# Reading the interface between a minibinder and a MaoC family dehydratase

Our target was a bacterial MaoC family dehydratase, or possibly one domain of it: MATLWAKSVSFESVQVGDDLPILVKHESQASIDNYAKYASTAPKAGWSNLHTDKEYAAQGIFGGTVNMGVATVAYVAELLEKAFSIRDINAKGSTLKMRATEPFREGDTVTFTGQVTGKQVVDGTNLVECEITGVNQRSQTIARANASIVLST

We started from this 63-residue minibinder: MTVEEALEKYVKYFKENKEEIKIYEDEDGNPVFELEADSPAMKLIQLANHLFHKGRVPKYLLE

Backbone model:
């Protein structure tokens, strides 16, 4: 069992059960607001004029829960960037699915871990499949994600 | 392209293609976020993360 790192990962060397690197995130209201600002595509009506705190985050273009989900997607992607090149992560055919299983709030510390759950060749395309989980400081799973990465190396 | 131009491009595209992020509830009521990684929505999410948490932006996101 090995840990995947972007600078050395190859389809030949990847094995089911290999680990992804670990990512620890300390969530803050400022971070949540940042994602709401950029990912919301800043809706004029709901974003700028309510509050700069929890209610503002809840009123973003995606809604509060959706804005927290966007942040979690960003963190899953950041974990994947440790294991794979960003070009592979964003390649046509690569996919990401994230399930938010508990609230992820400001002040939380969440540890993201993951493993390779499959590898396959589909129409000449090398796919590596991963499962990722985020667990908060209270041992609650706040996210489960599945990624399929087109691996060019 | 500049960071500002990339933000405007991805924001505009996302608004025009609202369904790039599939958001629904599973059987237990948990929100599910599903997206193609080759999408402006994904690139916008990553760009925001890099700007806020990393301090620099991969050139790929600006292409």
């Amino acid at each position: 069992m090995a840990t995947l790192w972007a600078k050395s990962v190859s389809f030949e060397s990847v094995q089911v059960g290999d680990d992804l690197p670990i990512l620890v995130k300390h969530e803050s209201q400022a971070s949540i607001d940042n994602y709401a600002k950029y990912a919301s595509t800043a809706p004029k009506a709901g974003w700028s004029n309510l509050h700069t705190d929890k209610e503002y985050a809840a009123q973003g273009i995606f809604g509060g829960t959706v804005n927290m989900g966007v942040a979690t997607v960003a963190y899953v992607a950041e974990l994947l960037e440790k294991a794979f090149s960003i070009r592979d992560i964003n390649a046509k055919g690569s996919t990401l699915k994230m399930r938010a299983t508990e609230p992820f709030r400001e002040g939380d510390t969440v540890t993201f871990t993951g493993q390779v759950t499959g590898k396959q060749v589909v129409d000449g395309t090398n796919l590596v499949e991963c499962e990722i989980t985020g667990v908060n400081q209270r041992s609650q799973t706040i996210a489960r994600a599945n990624a399929s990465i087109v691996l060019s190396t | 392209m500049t960071v500002e131009e990339a933000l405007e491009k991805y924001v505009k595209y996302f608004k025009e293609n609202k369904e790039e992020i599939k958001i629904y509830e599973d059987e237990d009521g948990n929100p599910v976020f599903e997206l193609e990684a080759d999408s402006p929505a994904m690139k916008l999410i990553q760009l925001a993360n890099h700007l806020f948490h990393k301090g620099r932006v991969p050139k790929y996101l600006l292409e």

The binder's second strand paired with the target strand running from L96 to A100. Its second helix lay against the target helices bearing Y35, Y38, V73 and E81, and the loop between that strand and helix passed target N90 and S94.

Every structure and outcome I describe was computed, and none was measured. Each variant was built on the best design so far, the baseline, and compared with it.

## The loop and the second helix

For D38H, the model expected binding to hold. Aspartate and histidine both rested against target K92 from this loop position, suggesting that the negative charge contributed little. The baseline stayed.

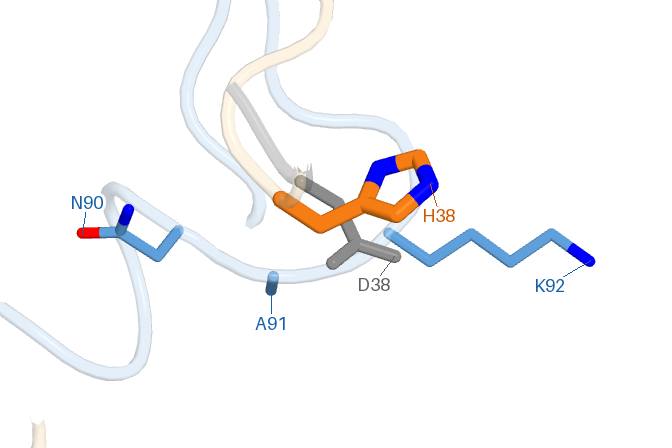
D38H beside target N90, A91 and K92, with the old side chain gray, the new one orange and target residues blue. Throughout, dashed lines are the polar contacts of just the one model drawn; the text counts only contacts that most of the models share.

Under I45N, the predicted affinity moved downward. From the second helix, isoleucine had nestled against target V70, V73 and A74, which asparagine only grazed. A polar amide was probably a poor partner for that greasy patch, and we kept isoleucine.

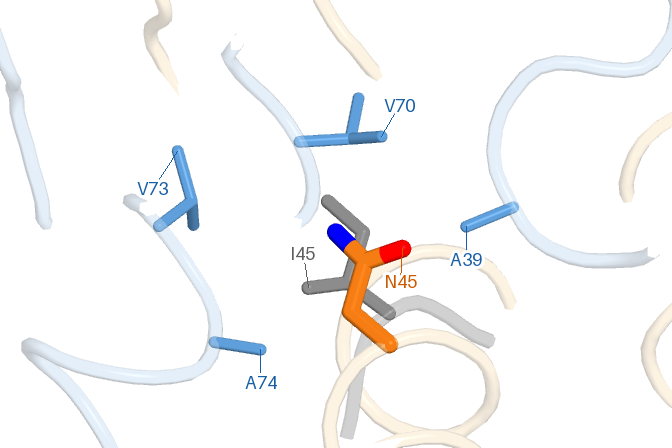
I45N with target A39, V70, V73 and A74.

With the binder carrying A48V, its computed affinity rose. Valine lay against target Y35 and Y38, as alanine had, though a backbone hydrogen bond to target N34 disappeared. Elsewhere, binder V11, F14 and I23 gained contact with target Y38, A39 and T41, respectively. The larger side chain may have helped seat this whole flank. A48V entered the baseline.

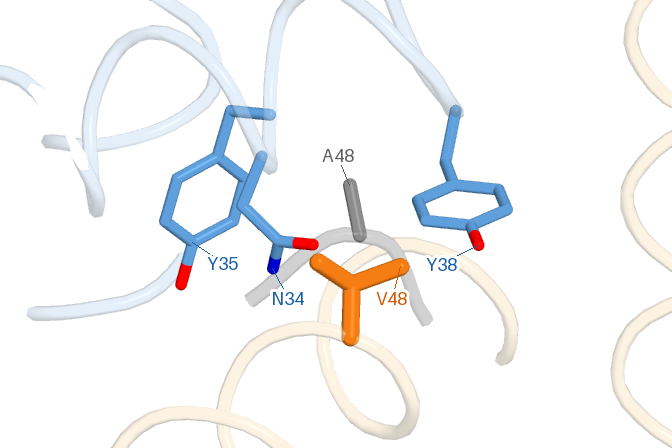
A48V with target N34, Y35 and Y38.

## The strands and the helix beside them

For E25R, N30S and Y60A together, the prediction was parity with the baseline. In the first strand, arginine lost glutamate's faint touch on target N49. In the second, serine kept target R99 but let go of T101. Near the tail, alanine retained target I86 while giving up R87 and N90. Those contacts looked dispensable, though opposing effects could have cancelled. None of the swaps was kept.

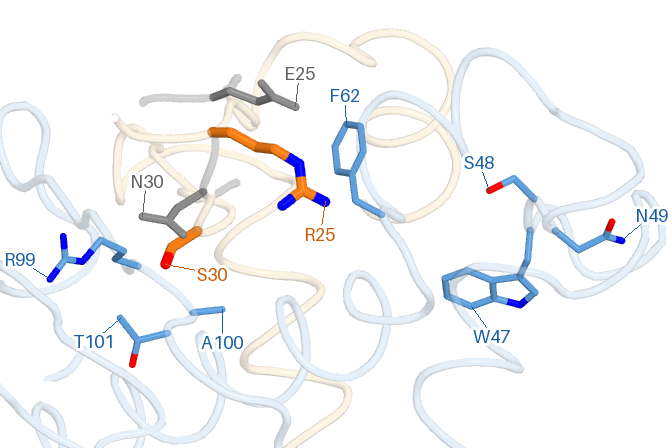
N30S and E25R with target residues including N49, R99, A100 and T101.

For F33L, binding was expected to stay level. Leucine preserved the backbone hydrogen bond to target M98 and the contacts with G69 and V73, trading packing against M98 for V70. Another hydrophobic side chain apparently sufficed here, but the baseline retained phenylalanine.

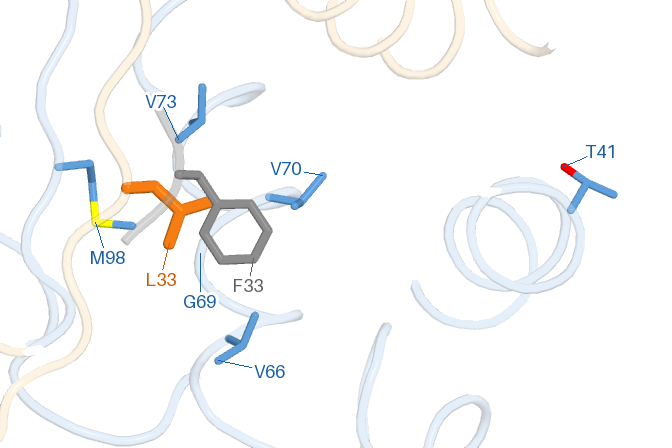
F33L with target residues including G69, V70, V73 and M98.

Under Q46Y, the modelled affinity fell sharply. Glutamine, on the second helix, had touched target I86 and hydrogen-bonded to N90. Tyrosine spread across target A77, E81, I86, I89 and N90 without that bond. Meanwhile, binder I45 lost target V73, and binder K54 switched its salt bridge from target E78 to E81. Despite its wider reach, the ring seemed to unsettle the helix, and we left it behind.

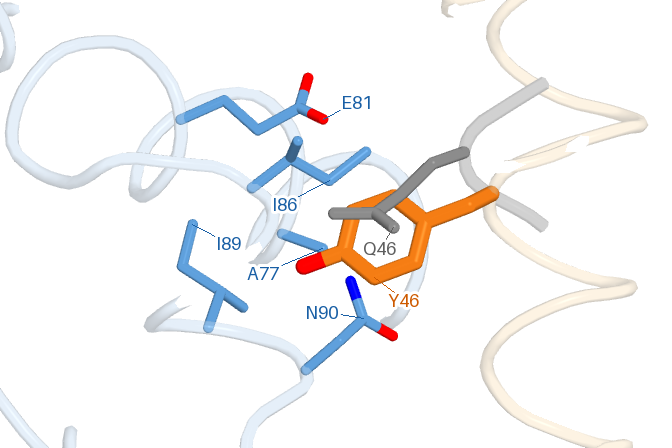
Q46Y with target A77, E81, I86, I89 and N90.

When the binder carried Q46L, its predicted affinity dropped. Leucine kept target I86 but could not hydrogen-bond to N90, and binder I45 again lost target V73. Both replacements thus suggested that a slim, polar side chain suited this spot. Glutamine stayed.

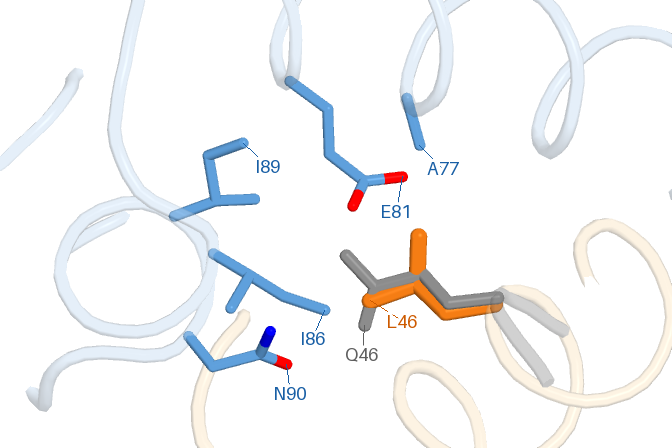
Q46L with target A77, E81, I86, I89 and N90.

For I23L, the computed result matched the baseline. Isoleucine in the first strand had leaned on target T41, whereas leucine found no lasting partner. That contact appeared to matter little, and the baseline was unchanged.

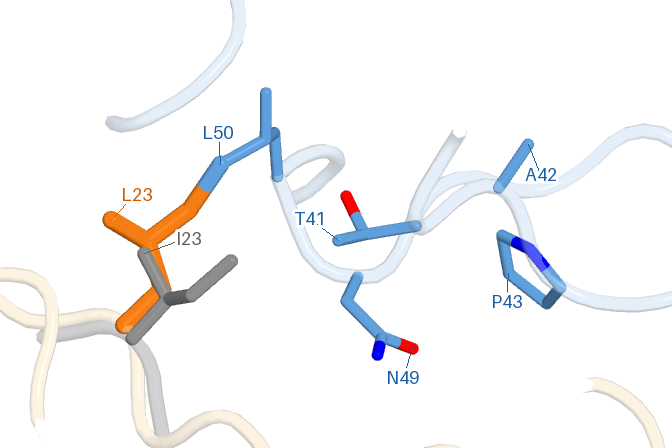
I23L with target residues including T41, A42 and P43.

## Around target Y38 and the hydrophobic patch

For L7K, V11N and V48A together, the model expected binding to fall. In the first helix, lysine still reached target Y38, but asparagine only brushed the ring that valine had pressed against. Alanine at 48 kept target Y35 and lost Y38. Thinner hydrophobic cover on Y38 was a plausible cause, consistent with the earlier A48V result, though these swaps could not be separated. We kept none.

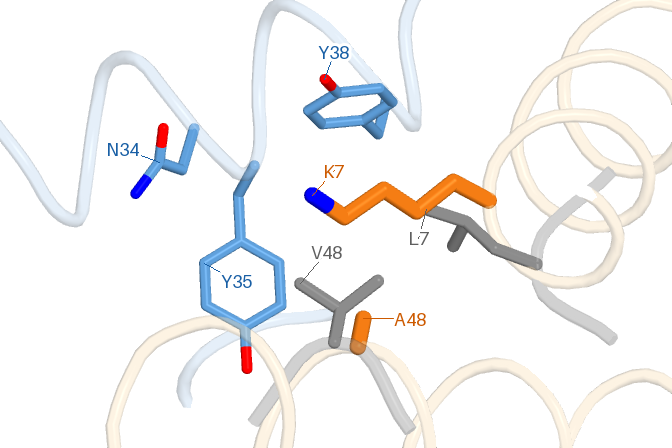
V48A and L7K with target N34, Y35 and Y38.

Under L44A, the predicted affinity declined. Leucine had reached from the second helix to target A39, while alanine made no sustained contact. Binder H53 also lost its contacts with target K25 and Y75. Leucine's bulk probably helped support the helix, and it remained.

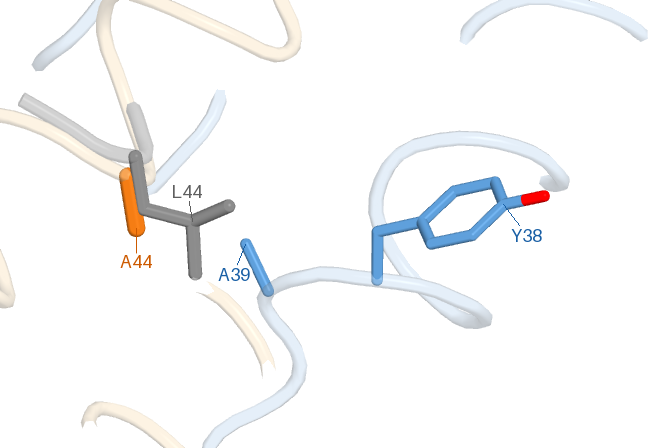
L44A with target Y38 and A39.

With E34D, I45V and F52W in the binder, its computed affinity fell steeply. Aspartate still met target K97, and tryptophan met target A30, S31 and N34, as phenylalanine had. Valine kept target V73 and A74 but lost V70. Binder V11, F14 and I23 also lost the contacts that had arrived with A48V. No single swap could take the blame, and all were set aside.

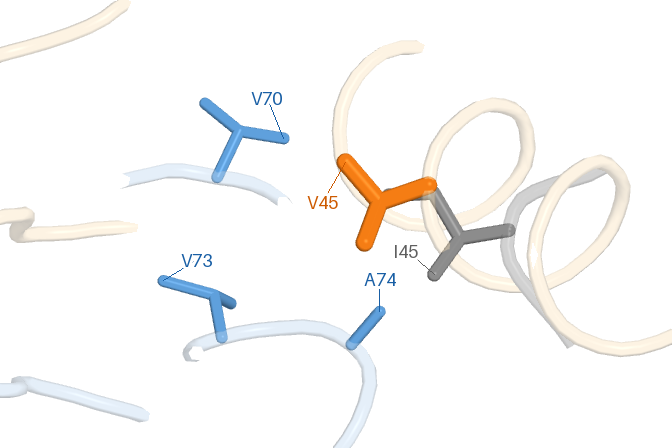
I45V with target V70, V73 and A74.

## The paired strand and its neighbours

For P31K, the prediction came out even with the baseline. Proline and lysine made the same backbone hydrogen bond to target A100, so the main chain seemed to be doing the work. Proline stayed.

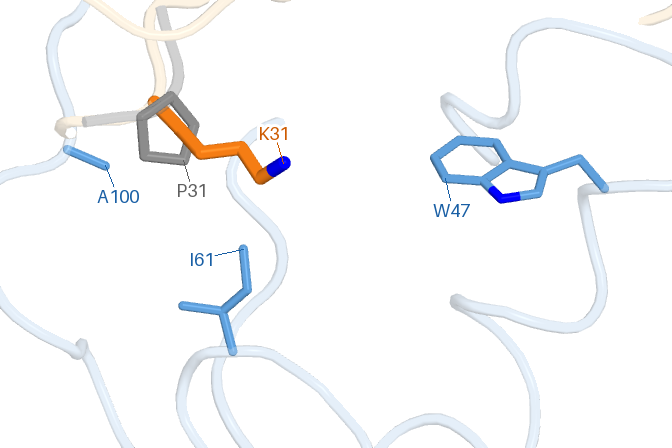
P31K with target W47, I61 and A100.

For A37L, binding was expected to rise. Alanine, in the loop after the second strand, had touched target N90 and S94. Leucine extended across target I89, S94, T95 and L96, kept the backbone hydrogen bond to S94 and added one to N90. Binder M42 also reached target V73. Leucine likely filled a partly hydrophobic space and steadied the loop. It joined the baseline.

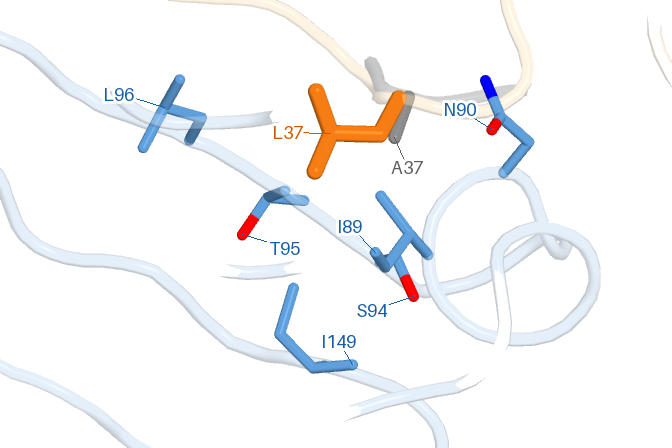
A37L with target I89, N90, S94, T95, L96 and I149.

Under N30Q, L35I and H53M together, the modelled affinity moved upward. Glutamine still touched target T101, and isoleucine kept the backbone hydrogen bond to target L96 while losing the packing there. On the second helix, methionine replaced histidine's hydrogen bonds to target K25 and S31 with packing, and stayed against Y75.

Elsewhere, binder E34 gained a salt bridge to target K97, and binder Y60 a hydrogen bond to target E81. Binder Q46 lost its bond to target N90, so that bond was evidently not indispensable. The credit belonged to the swaps as a group, and all were carried forward.

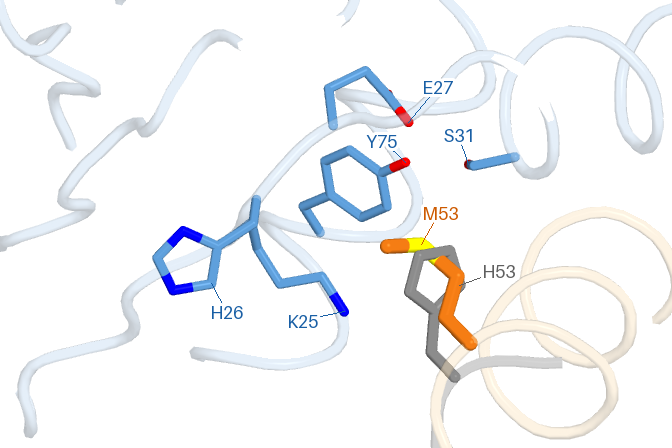
H53M with target K25, H26, E27, S31 and Y75.

Once the binder carried E25L, its predicted affinity fell. In this baseline, E25 formed a salt bridge with target K54, and leucine made no stable contact. Losing the charge pair was the likely cost. The earlier variant containing E25R had had no such bridge to lose, which may explain its indifference. We kept glutamate.

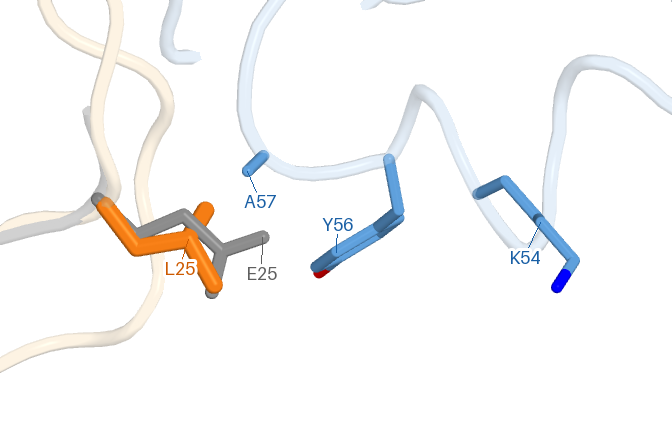
E25L with target K54, Y56 and A57.

For D26F, F33L and E36I together, the computed result was a large loss, and the binder shifted on the target. Phenylalanine at 26 gave up the salt bridge to target R99. Leucine at 33 retained only target G69 among its packing partners, and its backbone bond moved from target M98 to A100. Position 36 went from skimming target S94 and T95 to touching K97.

It looked as though the strand had slipped out of register. F33L alone had been tolerated on an earlier baseline, casting suspicion on the other swaps or the combination. We kept none.

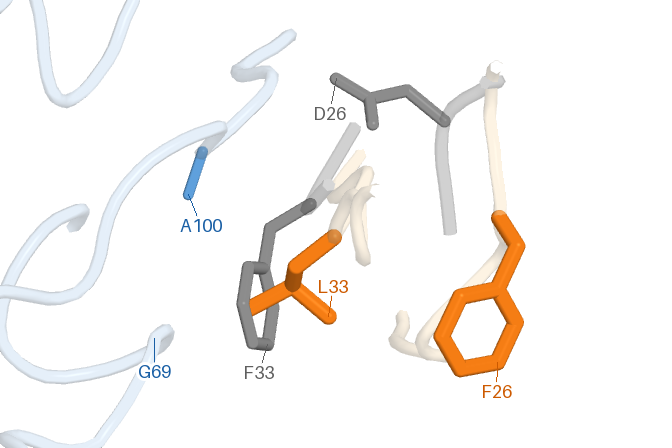
F33L and D26F with target G69 and A100, the old binder overlaid on the new pose.

For L37E, the model expected binding to fall sharply. Glutamate touched only target K92, abandoning leucine's packing from I89 to L96 and its backbone bonds to N90 and S94. The binder again moved. A carboxylate was presumably costly to bury where alanine had fitted and leucine had done better, so leucine stayed.

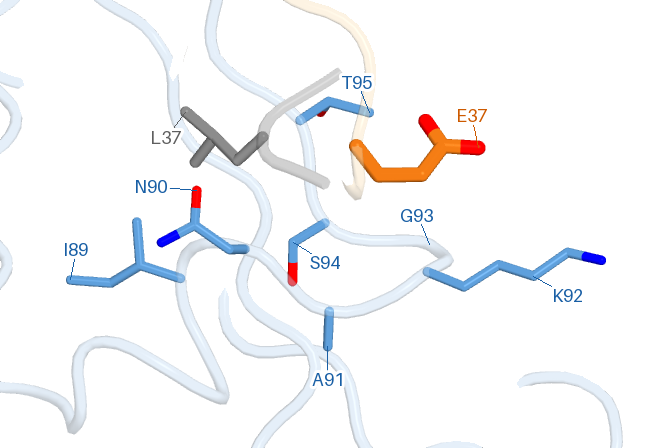
L37E with target residues including I89, N90, K92, S94 and T95.

## The whole interface

The best design carried N30Q, L35I, A37L, V48 in place of alanine, and H53M. It was predicted to bind far better than the start, with a confidently modelled interface.

Here is its sequence: MTVEEALEKYVKYFKENKEEIKIYEDEDGQPVFEIELDSPAMKLIQLVNHLFMKGRVPKYLLE

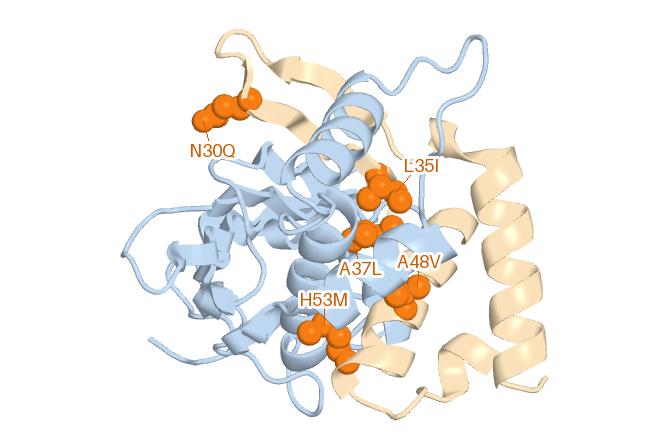
The final complex, with the target pale blue, the binder pale orange and side chains that differ from the start as orange spheres.

So what did this target want? The predictions favored a binder strand held in register, with backbone bonds from positions 31, 33, 35 and 37 to target A100, M98, L96 and S94. Position 33 accepted phenylalanine or leucine, while 37 did best with leucine reaching toward target I89 and L96.

Along the binder's second helix, they favored hydrophobic side chains: leucine at 44 by target A39, isoleucine at 45 by target V70 and A74, and valine at 48 by target Y35. Glutamine was preferred at 46. Around the edges, they supported an acid at 25 facing target K54. The acid at 26 facing target R99 and the methionine at 53 were supported only by grouped swaps, while binder positions 23, 31 and 38 tolerated the replacements tried.

The predictions argued against an acid at 37, a polar side chain at 45, tyrosine or leucine at 46, trimming 44 or 48 to alanine, and changes that pulled the paired strand out of place.